The target was the bacterial UPF0311 protein A2133_03665, and the binder was a helical minibinder of 94 residues.

Target sequence: MELRSEFLYRAHIDVEGFYEVGETFRGTRTIVRVKGGWFEGPKVKGEILPGTGDWFIMRPGGVAEGDVRDAYRTHDGHVVYVSYRAILNVPSEIWEGLGRGEDVDPAKYYLRGQPMFETAISTPYSWLNNTIAVSIGKQEAMGVTYDVHQIL

Starting binder sequence: DDDSDELMYKVFFQRQAIRKFKDEIEEDDDGDDDDDDEVEEILEEIKKLQKKLYEAEYKGDPPENIEKFKKEYEKIVEKFRKLKKKVKEKKKKK

The predicted pose of the binder on its target:
């Protein structure tokens, strides 16, 4: 059987700033503050609300993990909790280019996520509660853009 | 304050670049102990700059301090560039 997927939405998050925890027993921890963003797709669209973050960690060995808890608000007023884990594996020279503000082709690095959805069973978006999805991310200057695909 | 945000973002990415480079040279087993020490020193410098930027933002420091931090950033990046070039030259001679 072939694994099939369908585009669900594109999202963009804007970074507000950072709280550096530093080197811990798990790796180098940074808390990334998110000021908000947007999401848009054929079945769902709206805004990503402020007050969320990414509990980013750089592992020993140089692979990073994202751990994100977002609140989305649909264009018609429903709130969706989005929790996702991501793997970010970027060669040093690519990290360096991003640090210079270069627009780097996301095919040159690995940024993949697994969003999970939770919303009230009474909303027209309750089908999200039963959706498995994956994402492909692009690192932007002061934010990240994700294309999210549901698994069919 | 846009300049401060942009510098903070650049510092974050360069820190990851330096950290990843440290891991790459250690994994390669061709790394020399002096190069390991030098990359660690550069990593400590960028970490200190990051901390200074965070503290400056919290205190609301004047714009003149941002230019000082930008110069500090540029010096660190130049040190990193020189180290990478040195490591690359050593690999070619093997």
């Amino acid at each position: 059987m072939e694994l099939r997927s369908e585009f669900l939405y594109r999202a963009h998050i804007d970074v507000e700033g950072f709280y550096e925890v530093g080197e811990t027993f798990r790796g180098t921890r940074t808390i990334v503050r998110v000021k908000g963003g947007w999401f848009e797709g054929p079945k769902v669209k709206g805004e990503i609300l402020p007050g969320t973050g990414d509990w980013f960690i750089m592992r020993p060995g140089g692979v990073a993990e994202g751990d994100v808890r977002d609140a989305y608000r649909t264009h018609d007023g429903h709130v969706v909790y989005v929790s996702y884990r991501a793997i970010l594996n970027v060669p040093s020279e690519i990290w360096e280019g991003l640090g210079r503000g270069e627009d780097v082709d996301p095919a040159k690095y690995y940024l993949r996520g697994q969003p999970m959805f939770e919303t009230a069973i009474s909303t027209p978006y309750s089908w999200l509660n039963n959706t498995i999805a994956v994402s492909i991310g692009k690192q932007e200057a002061m934010g990240v853009t994700y294309d999210v695909h549901q698994i069919l | 304050d846009d300049d401060s945000d942009e510098l903070m973002y650049k510092v974050f990415f360069q820190r990851q670049a330096i950290r990843k480079f440290k891991d790459e040279i250690e994994e390669d087993d061709d790394g020399d102990d002096d190069d390991d020490d030098e990359v660690e020193e550069i990593l400590e410098e960028i970490k200190k700059l990051q901390k200074k930027l965070y503290e400056a933002e919290y205190k609301g420091d004047p714009p003149e301090n941002i230019e000082k931090f930008k110069k500090e950033y540029e010096k660190i990046v130049e040190k990193f560039r020189k180290l990478k070039k040195k490591v690359k030259e050593k690999k070619k001679k093997k």

The site on the target combined strand residues, including F18, E20, T30, F56 and M58, with a helical stretch carrying S92, W95, E96 and G99. Loops around G62 and M142 completed it. The binder laid its first helix across this surface, with further contacts from its second and third helices.

All structures and changes in binding described here were predicted, not measured. Each design was built on the best one so far, called the parent, and compared with it.

## Design 1: F12W

Binder F12, in the first helix, rested against target F18, T30 and F56. Introducing F12W raised the predicted affinity, and this design became the parent. Tryptophan kept those neighbours, reached target W95 and hydrogen-bonded to T30. Its larger ring probably filled the aromatic patch better, while offering an NH group that phenylalanine lacks.

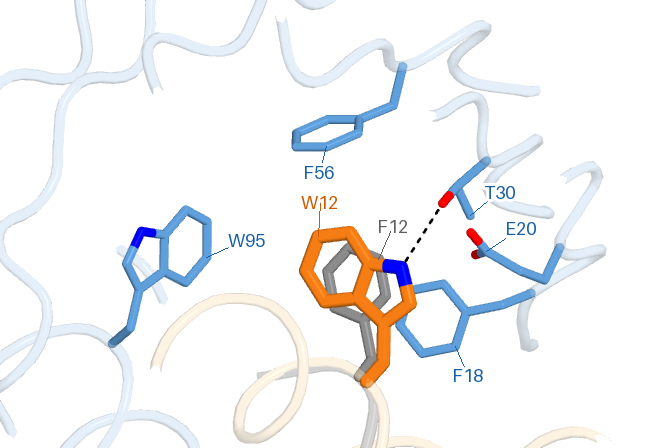
F12W beside target F18, E20, T30, F56 and W95, with the old side chain gray, the new one orange and target residues blue. Only one of the repeated predictions is pictured each time, with dashes for its possible hydrogen bonds; the description keeps to bonds found in a majority of the models.

## Design 2: Y9A

Binder Y9, a turn earlier, lay against target F18, A141 and M142 and hydrogen-bonded to the E140 backbone. The Y9A change increased the modelled affinity and was carried forward. Alanine only grazed this patch, while binder F13 gained contact with target A141. Removing the rigid ring may have let the helix settle, although the contacts alone did not explain the gain.

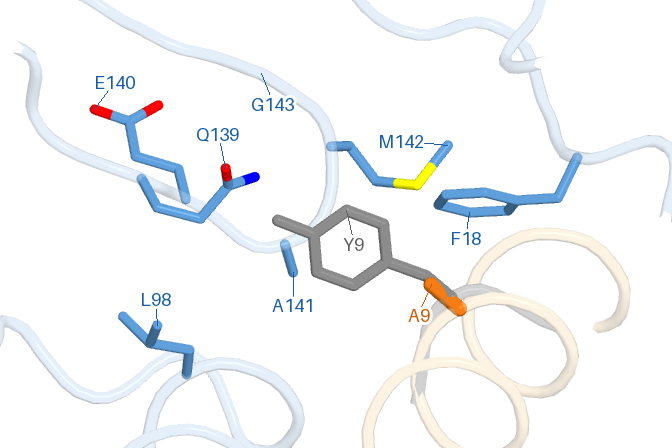
Y9A with target F18, L98 and the stretch from Q139 to G143.

## Design 3: K20E

Farther along the first helix, binder K20 touched target G62, P91, S92 and W95, hydrogen-bonding to N89 and the G62 backbone. For K20E, binding was expected to fall, so the parent stayed. Glutamate kept much of the packing but neither hydrogen bond, and binder Q16 lost contact with target M58. A negative charge probably sat poorly among the backbone carbonyls here.

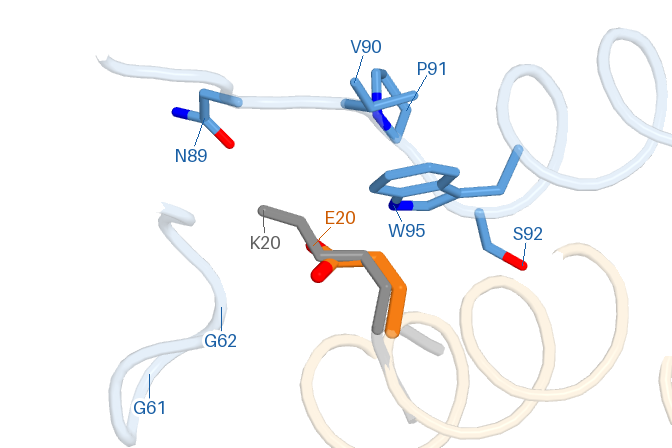
K20E among target G62, N89, P91, S92 and W95.

## Design 4: K10Q

Binder K10, in the first helix, only brushed target G99. For predicted binding, K10Q was inconsequential, and it was not kept. Glutamine made the same glancing contact, suggesting that the charge here contributed little.

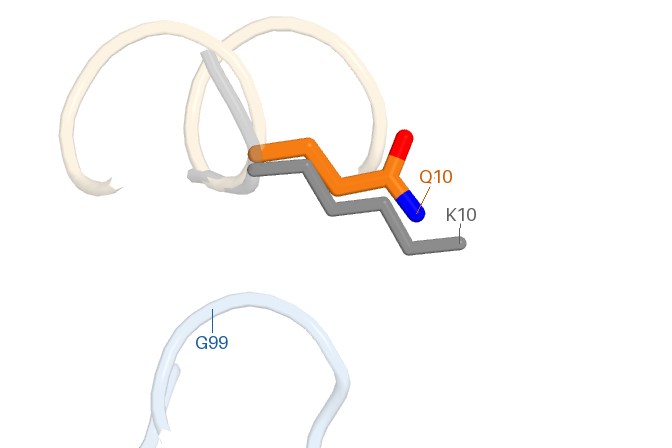
K10Q near target G99.

## Design 5: K68E

Binder K68, in the third helix, had no persistent contact with the target. Computed binding was essentially unaltered by K68E, and the parent was retained. Glutamate also stayed clear of the target, which probably explained the tolerance for reversed charge.

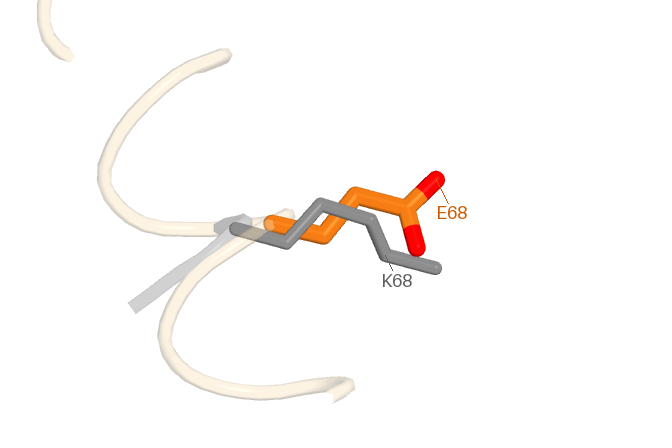
K68E, with no target residue close enough to draw.

## Design 6: K20T

This replacement removed the binder lysine that linked target G62 and N89 while leaning on P91, S92 and W95. The predicted effect of K20T on binding was negligible, and lysine stayed. Threonine preserved contact with target P91, S92 and W95 and formed a hydrogen bond to W95, which may have offset the bonds lost. A positive charge thus appeared dispensable here.

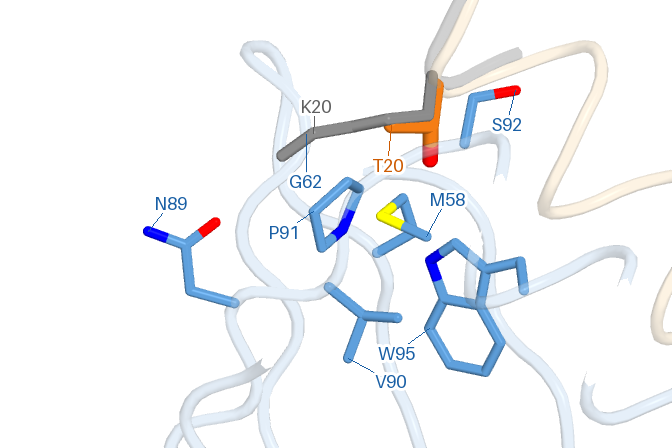
K20T with target G62, N89, P91, S92 and W95.

## Design 7: W12Y

In the parent, binder W12 nestled among target F18, T30, F56 and W95 and hydrogen-bonded to E20 and T30. Introducing W12Y sharply lowered the predicted affinity, so tryptophan remained. Tyrosine touched only target F18 and T30 and made neither bond. Being aromatic and polar was apparently insufficient without the breadth of the indole ring.

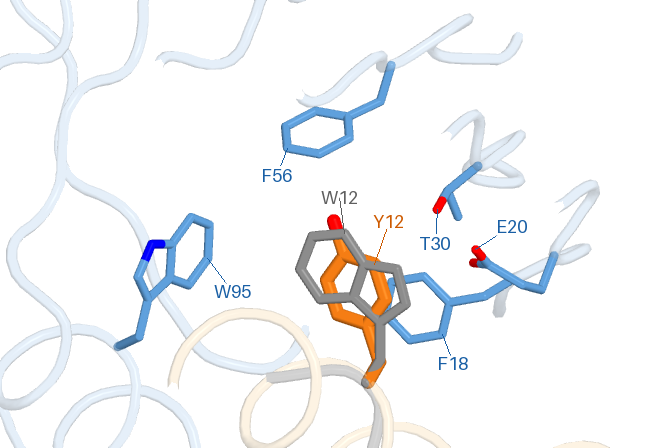
W12Y among target F18, E20, T30, F56 and W95.

## Design 8: Q14E+K20L+K47F+Y54L

Binder Q14 hydrogen-bonded to target E96, and binder K20 to target G62 and N89. In the second helix, K47 formed a salt bridge with target E23, and Y54 bonded to the backbone of target F18 and E20. Together, the replacements greatly decreased the modelled affinity and were discarded.

The hydrophobic side chains still touched the target but could not make those polar links, and binder E14 faced the like charge of target E96. Both effects plausibly hurt, though no single replacement could be blamed.

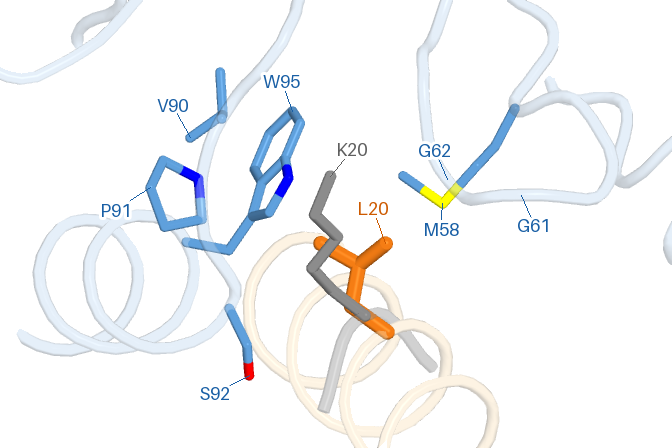
K20L with target M58, G62, S92 and W95.

## Design 9: A9M+Q14R+Q16K+Q50H

Binder A9 grazed target F18, A141 and M142, while Q14 bonded to target E96, Q16 lay against target M58 and W95, and Q50 touched target E20. With all four replaced, binding was expected to hold, and the parent stayed.

The binder shifted. Its M9 packed around target F18 and M142, R14 bonded to the target G99 backbone, and H50 to target E96. Binder K16 gained a salt bridge to target E20 as binder R15 lost its own. Gains and losses may have cancelled.

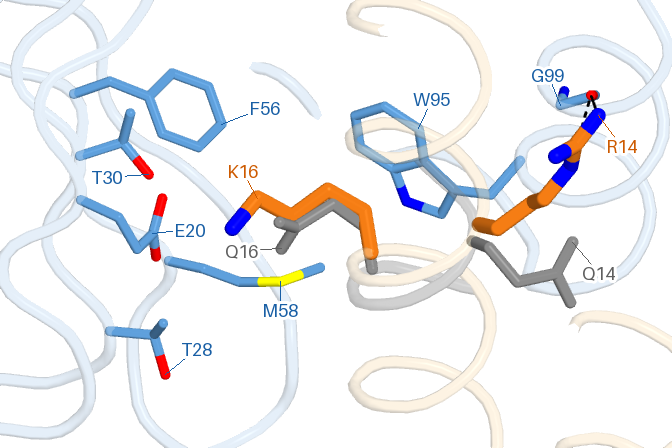
Q16K and Q14R with target E20, F56, M58, W95 and G99.

## Design 10: A17K

Binder A17, in the first helix, sat against target W95 and E96, its backbone hydrogen-bonded to S92. For predicted binding, A17K was very harmful, and it was dropped. The binder could no longer be placed reliably, leaving its contacts unknown. Lysine was probably too long for the gap between the binder and target helices.

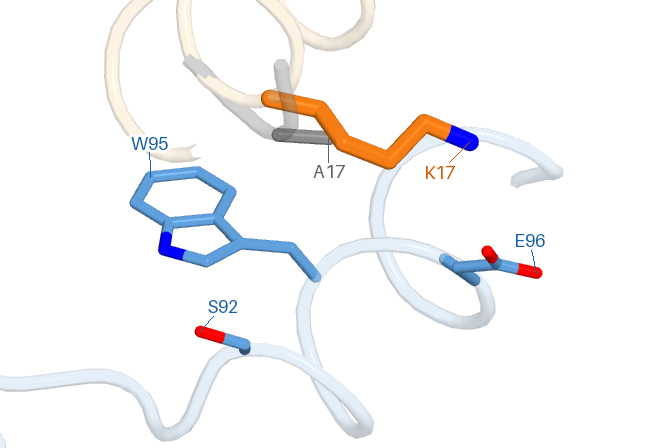
A17K beside target S92, W95 and E96.

## Design 11: A17I

Here a branched hydrophobic residue replaced the same binder alanine next to target S92, W95 and E96. Computed binding was much weaker for A17I, so alanine stayed. Isoleucine still touched target W95 and E96, but the backbone bond to S92 vanished, as did bonds from binder Q14 to target E96 and binder K20 to target G62. Even uncharged bulk seemed to wedge the surfaces apart.

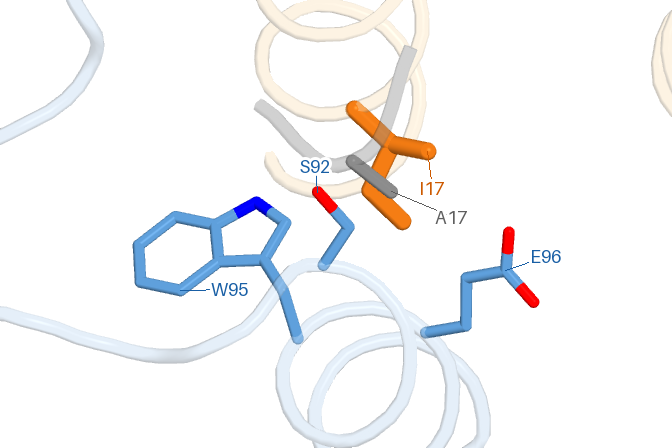
A17I beside target S92, W95 and E96.

## Design 12: A9R+Q16M+F21Y+R81Q

Binder A9 skimmed target F18, A141 and M142, Q16 contacted target M58 and W95, and F21 brushed target S92. R81, in the binder's third helix, had no lasting partner on the target. The predicted effect of the combination was favorable, and it became the parent.

Binder R9 packed where alanine had only skimmed and hydrogen-bonded to the backbone of target L98 and G99. M16 extended its hydrophobic contact to target F56, Y21 settled on target S92, and Q81 bonded to target E96. Flexible arginine and nonpolar methionine plausibly suited their surroundings, but no replacement was tested alone.

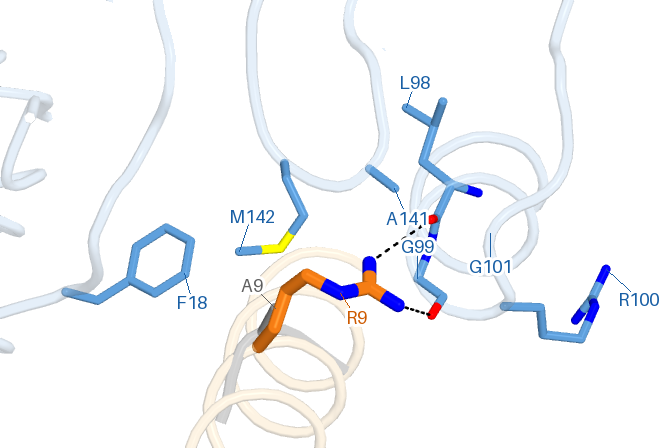
A9R with target F18, L98, G99, A141 and M142.

## Design 13: R9V+K10T+K20N+D23L

Binder R9 bonded to the backbone of target L98 and G99, with binder K10 just reaching G99. Binder K20 and D23 both bonded to the target G62 backbone. Introducing these replacements lowered the predicted affinity, and none was kept.

Binder V9 and L23 lost their hydrogen bonds, whereas N20 bonded to the backbone of target G62 and V90, and T10 remained marginal. The missing polar links may have contributed, as may the separation of binder M16 from target F56.

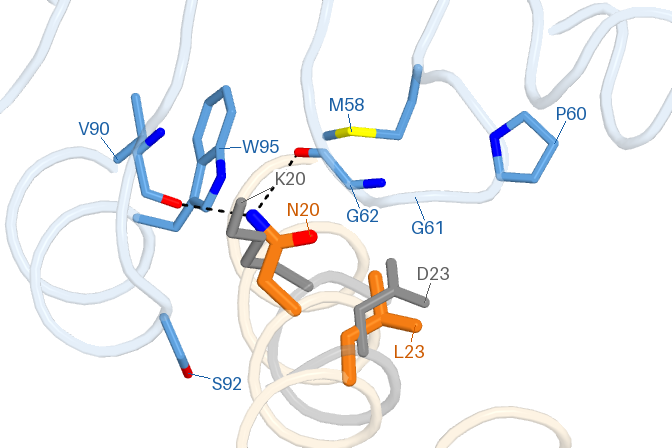
K20N and D23L with target G61, G62, V90, S92 and W95.

## Design 14: K20E

In the current parent, binder K20 still hydrogen-bonded to target G62 and N89. The K20E change decreased the modelled affinity and was rejected. Glutamate lay against target V90, P91, S92 and W95 without either bond. Since neutral threonine had been tolerated earlier, the likely problem was negative charge with no compensating hydrogen bond.

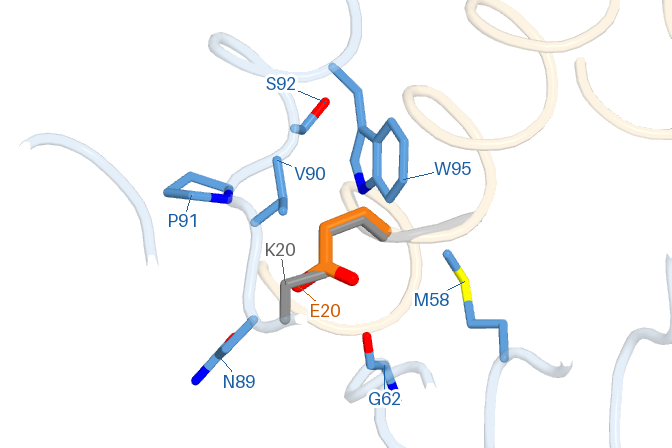
K20E with target G62, N89, V90, P91, S92 and W95.

## Design 15: R9Y+F13Y+K20S+K84A

Binder R9 and K20 bonded to the target backbone, F13 fitted against target W95, L98, G99 and Q139, and third-helix K84 formed a salt bridge with target E96. For this combination, binding was expected to fall, leaving the parent in place.

Binder Y9 and Y13 found backbone bonds to target G143 and E140, respectively. However, arginine's bonds were gone, S20 no longer reached target W95, and A84 could not form a salt bridge. The losses apparently outweighed the new bonds, though their separate costs were unknown.

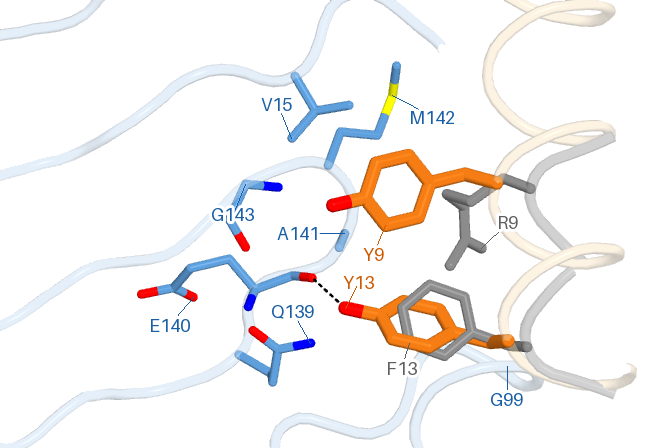
R9Y and F13Y with target V15, G99 and Q139 through G143.

## Design 16: E78K

Binder E78, in the third helix, made no stable contact with the target. For predicted binding, E78K made little difference and was not adopted. Lysine found no partner either, suggesting that positive charge added away from the interface offered little.

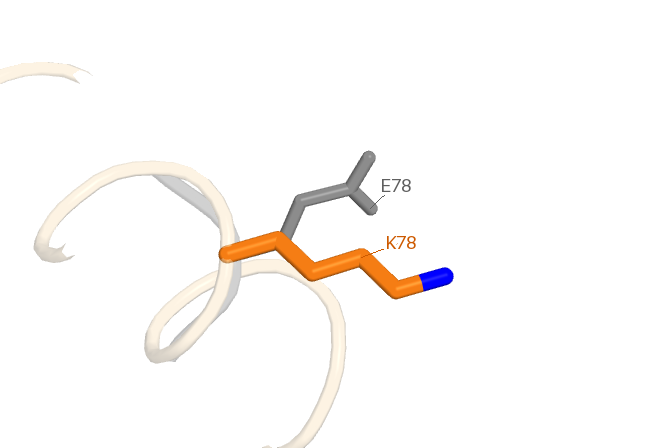
E78K, with no target residue near enough to show.

## Design 17: D23A

Binder D23, in the first helix, touched target G61 and hydrogen-bonded to the G62 backbone. Computed binding was about the same for D23A, and the parent stayed. Alanine kept the G61 contact without the bond, and binder K47 lost its salt bridge to target E23. These polar links may have been worth little in competition with water.

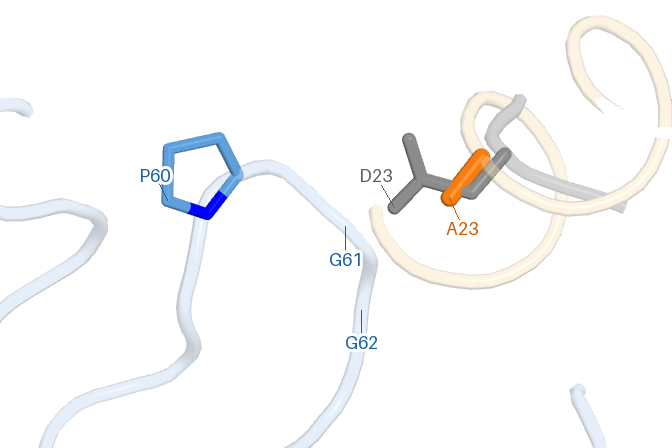
D23A beside target P60, G61 and G62.

## Design 18: F13H+A17G+K20V+F80Y

Binder F13, A17 and K20 all lay against target W95, while F80, in the binder's third helix, touched target E96. The predicted effect of replacing them together was strongly unfavorable, and the parent was retained. No dependable bound arrangement emerged, so contacts could not explain the result. Histidine is less hydrophobic than phenylalanine, and glycine and valine favor helices less than the residues they replaced, so both packing and helix stability may have suffered.

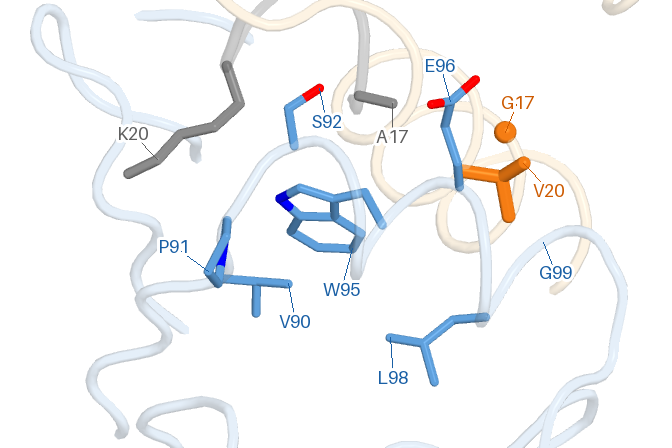
K20V and A17G laid onto the parent's pose, with target P91, S92, W95, E96 and G99.

## The best design

Design 12 was the best overall, carrying Y9R+F12W+Q16M+F21Y+R81Q relative to the start, with position 9 having passed through alanine. Its predicted binding was far better than that of the starting binder.

Final binder sequence: DDDSDELMRKVWFQRMAIRKYKDEIEEDDDGDDDDDDEVEEILEEIKKLQKKLYEAEYKGDPPENIEKFKKEYEKIVEKFQKLKKKVKEKKKKK

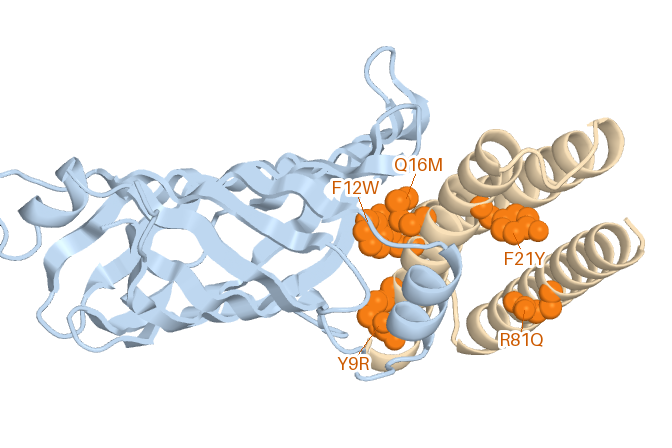
The whole final complex, with the target pale blue, the binder pale orange and side chains that differ from the start as orange spheres.

## What this target wants from a binder

The predictions favored a helix with a large side chain at binder position 12 and a small one at 17. Tryptophan at 12 spanned target F18, F56 and W95 while bonding to T30, and outperformed both phenylalanine and tyrosine. Alanine at 17 fitted closely against the target helix. Binder F13 and M16 completed the hydrophobic core, although neither was tested in isolation.

Around that core, the favored design made polar contacts. Binder position 9 did better as alanine than tyrosine, and arginine there reached the target backbone as part of a beneficial combination. Position 20 accepted lysine or threonine, each able to hydrogen-bond locally. Binder R15 and K47 paired with the acidic patch at target E20 and E23, binder Y54 bonded to the adjacent backbone, and binder Q14, Q81 and K84 surrounded target E96. Positions 10, 23, 68 and 78 tolerated the single replacements tried.

The predictions argued most clearly against a smaller ring at binder position 12, bulk at 17 and negative charge at 20. Less directly, they also disfavored giving up several polar contacts at once or placing an acidic side chain beside target E96.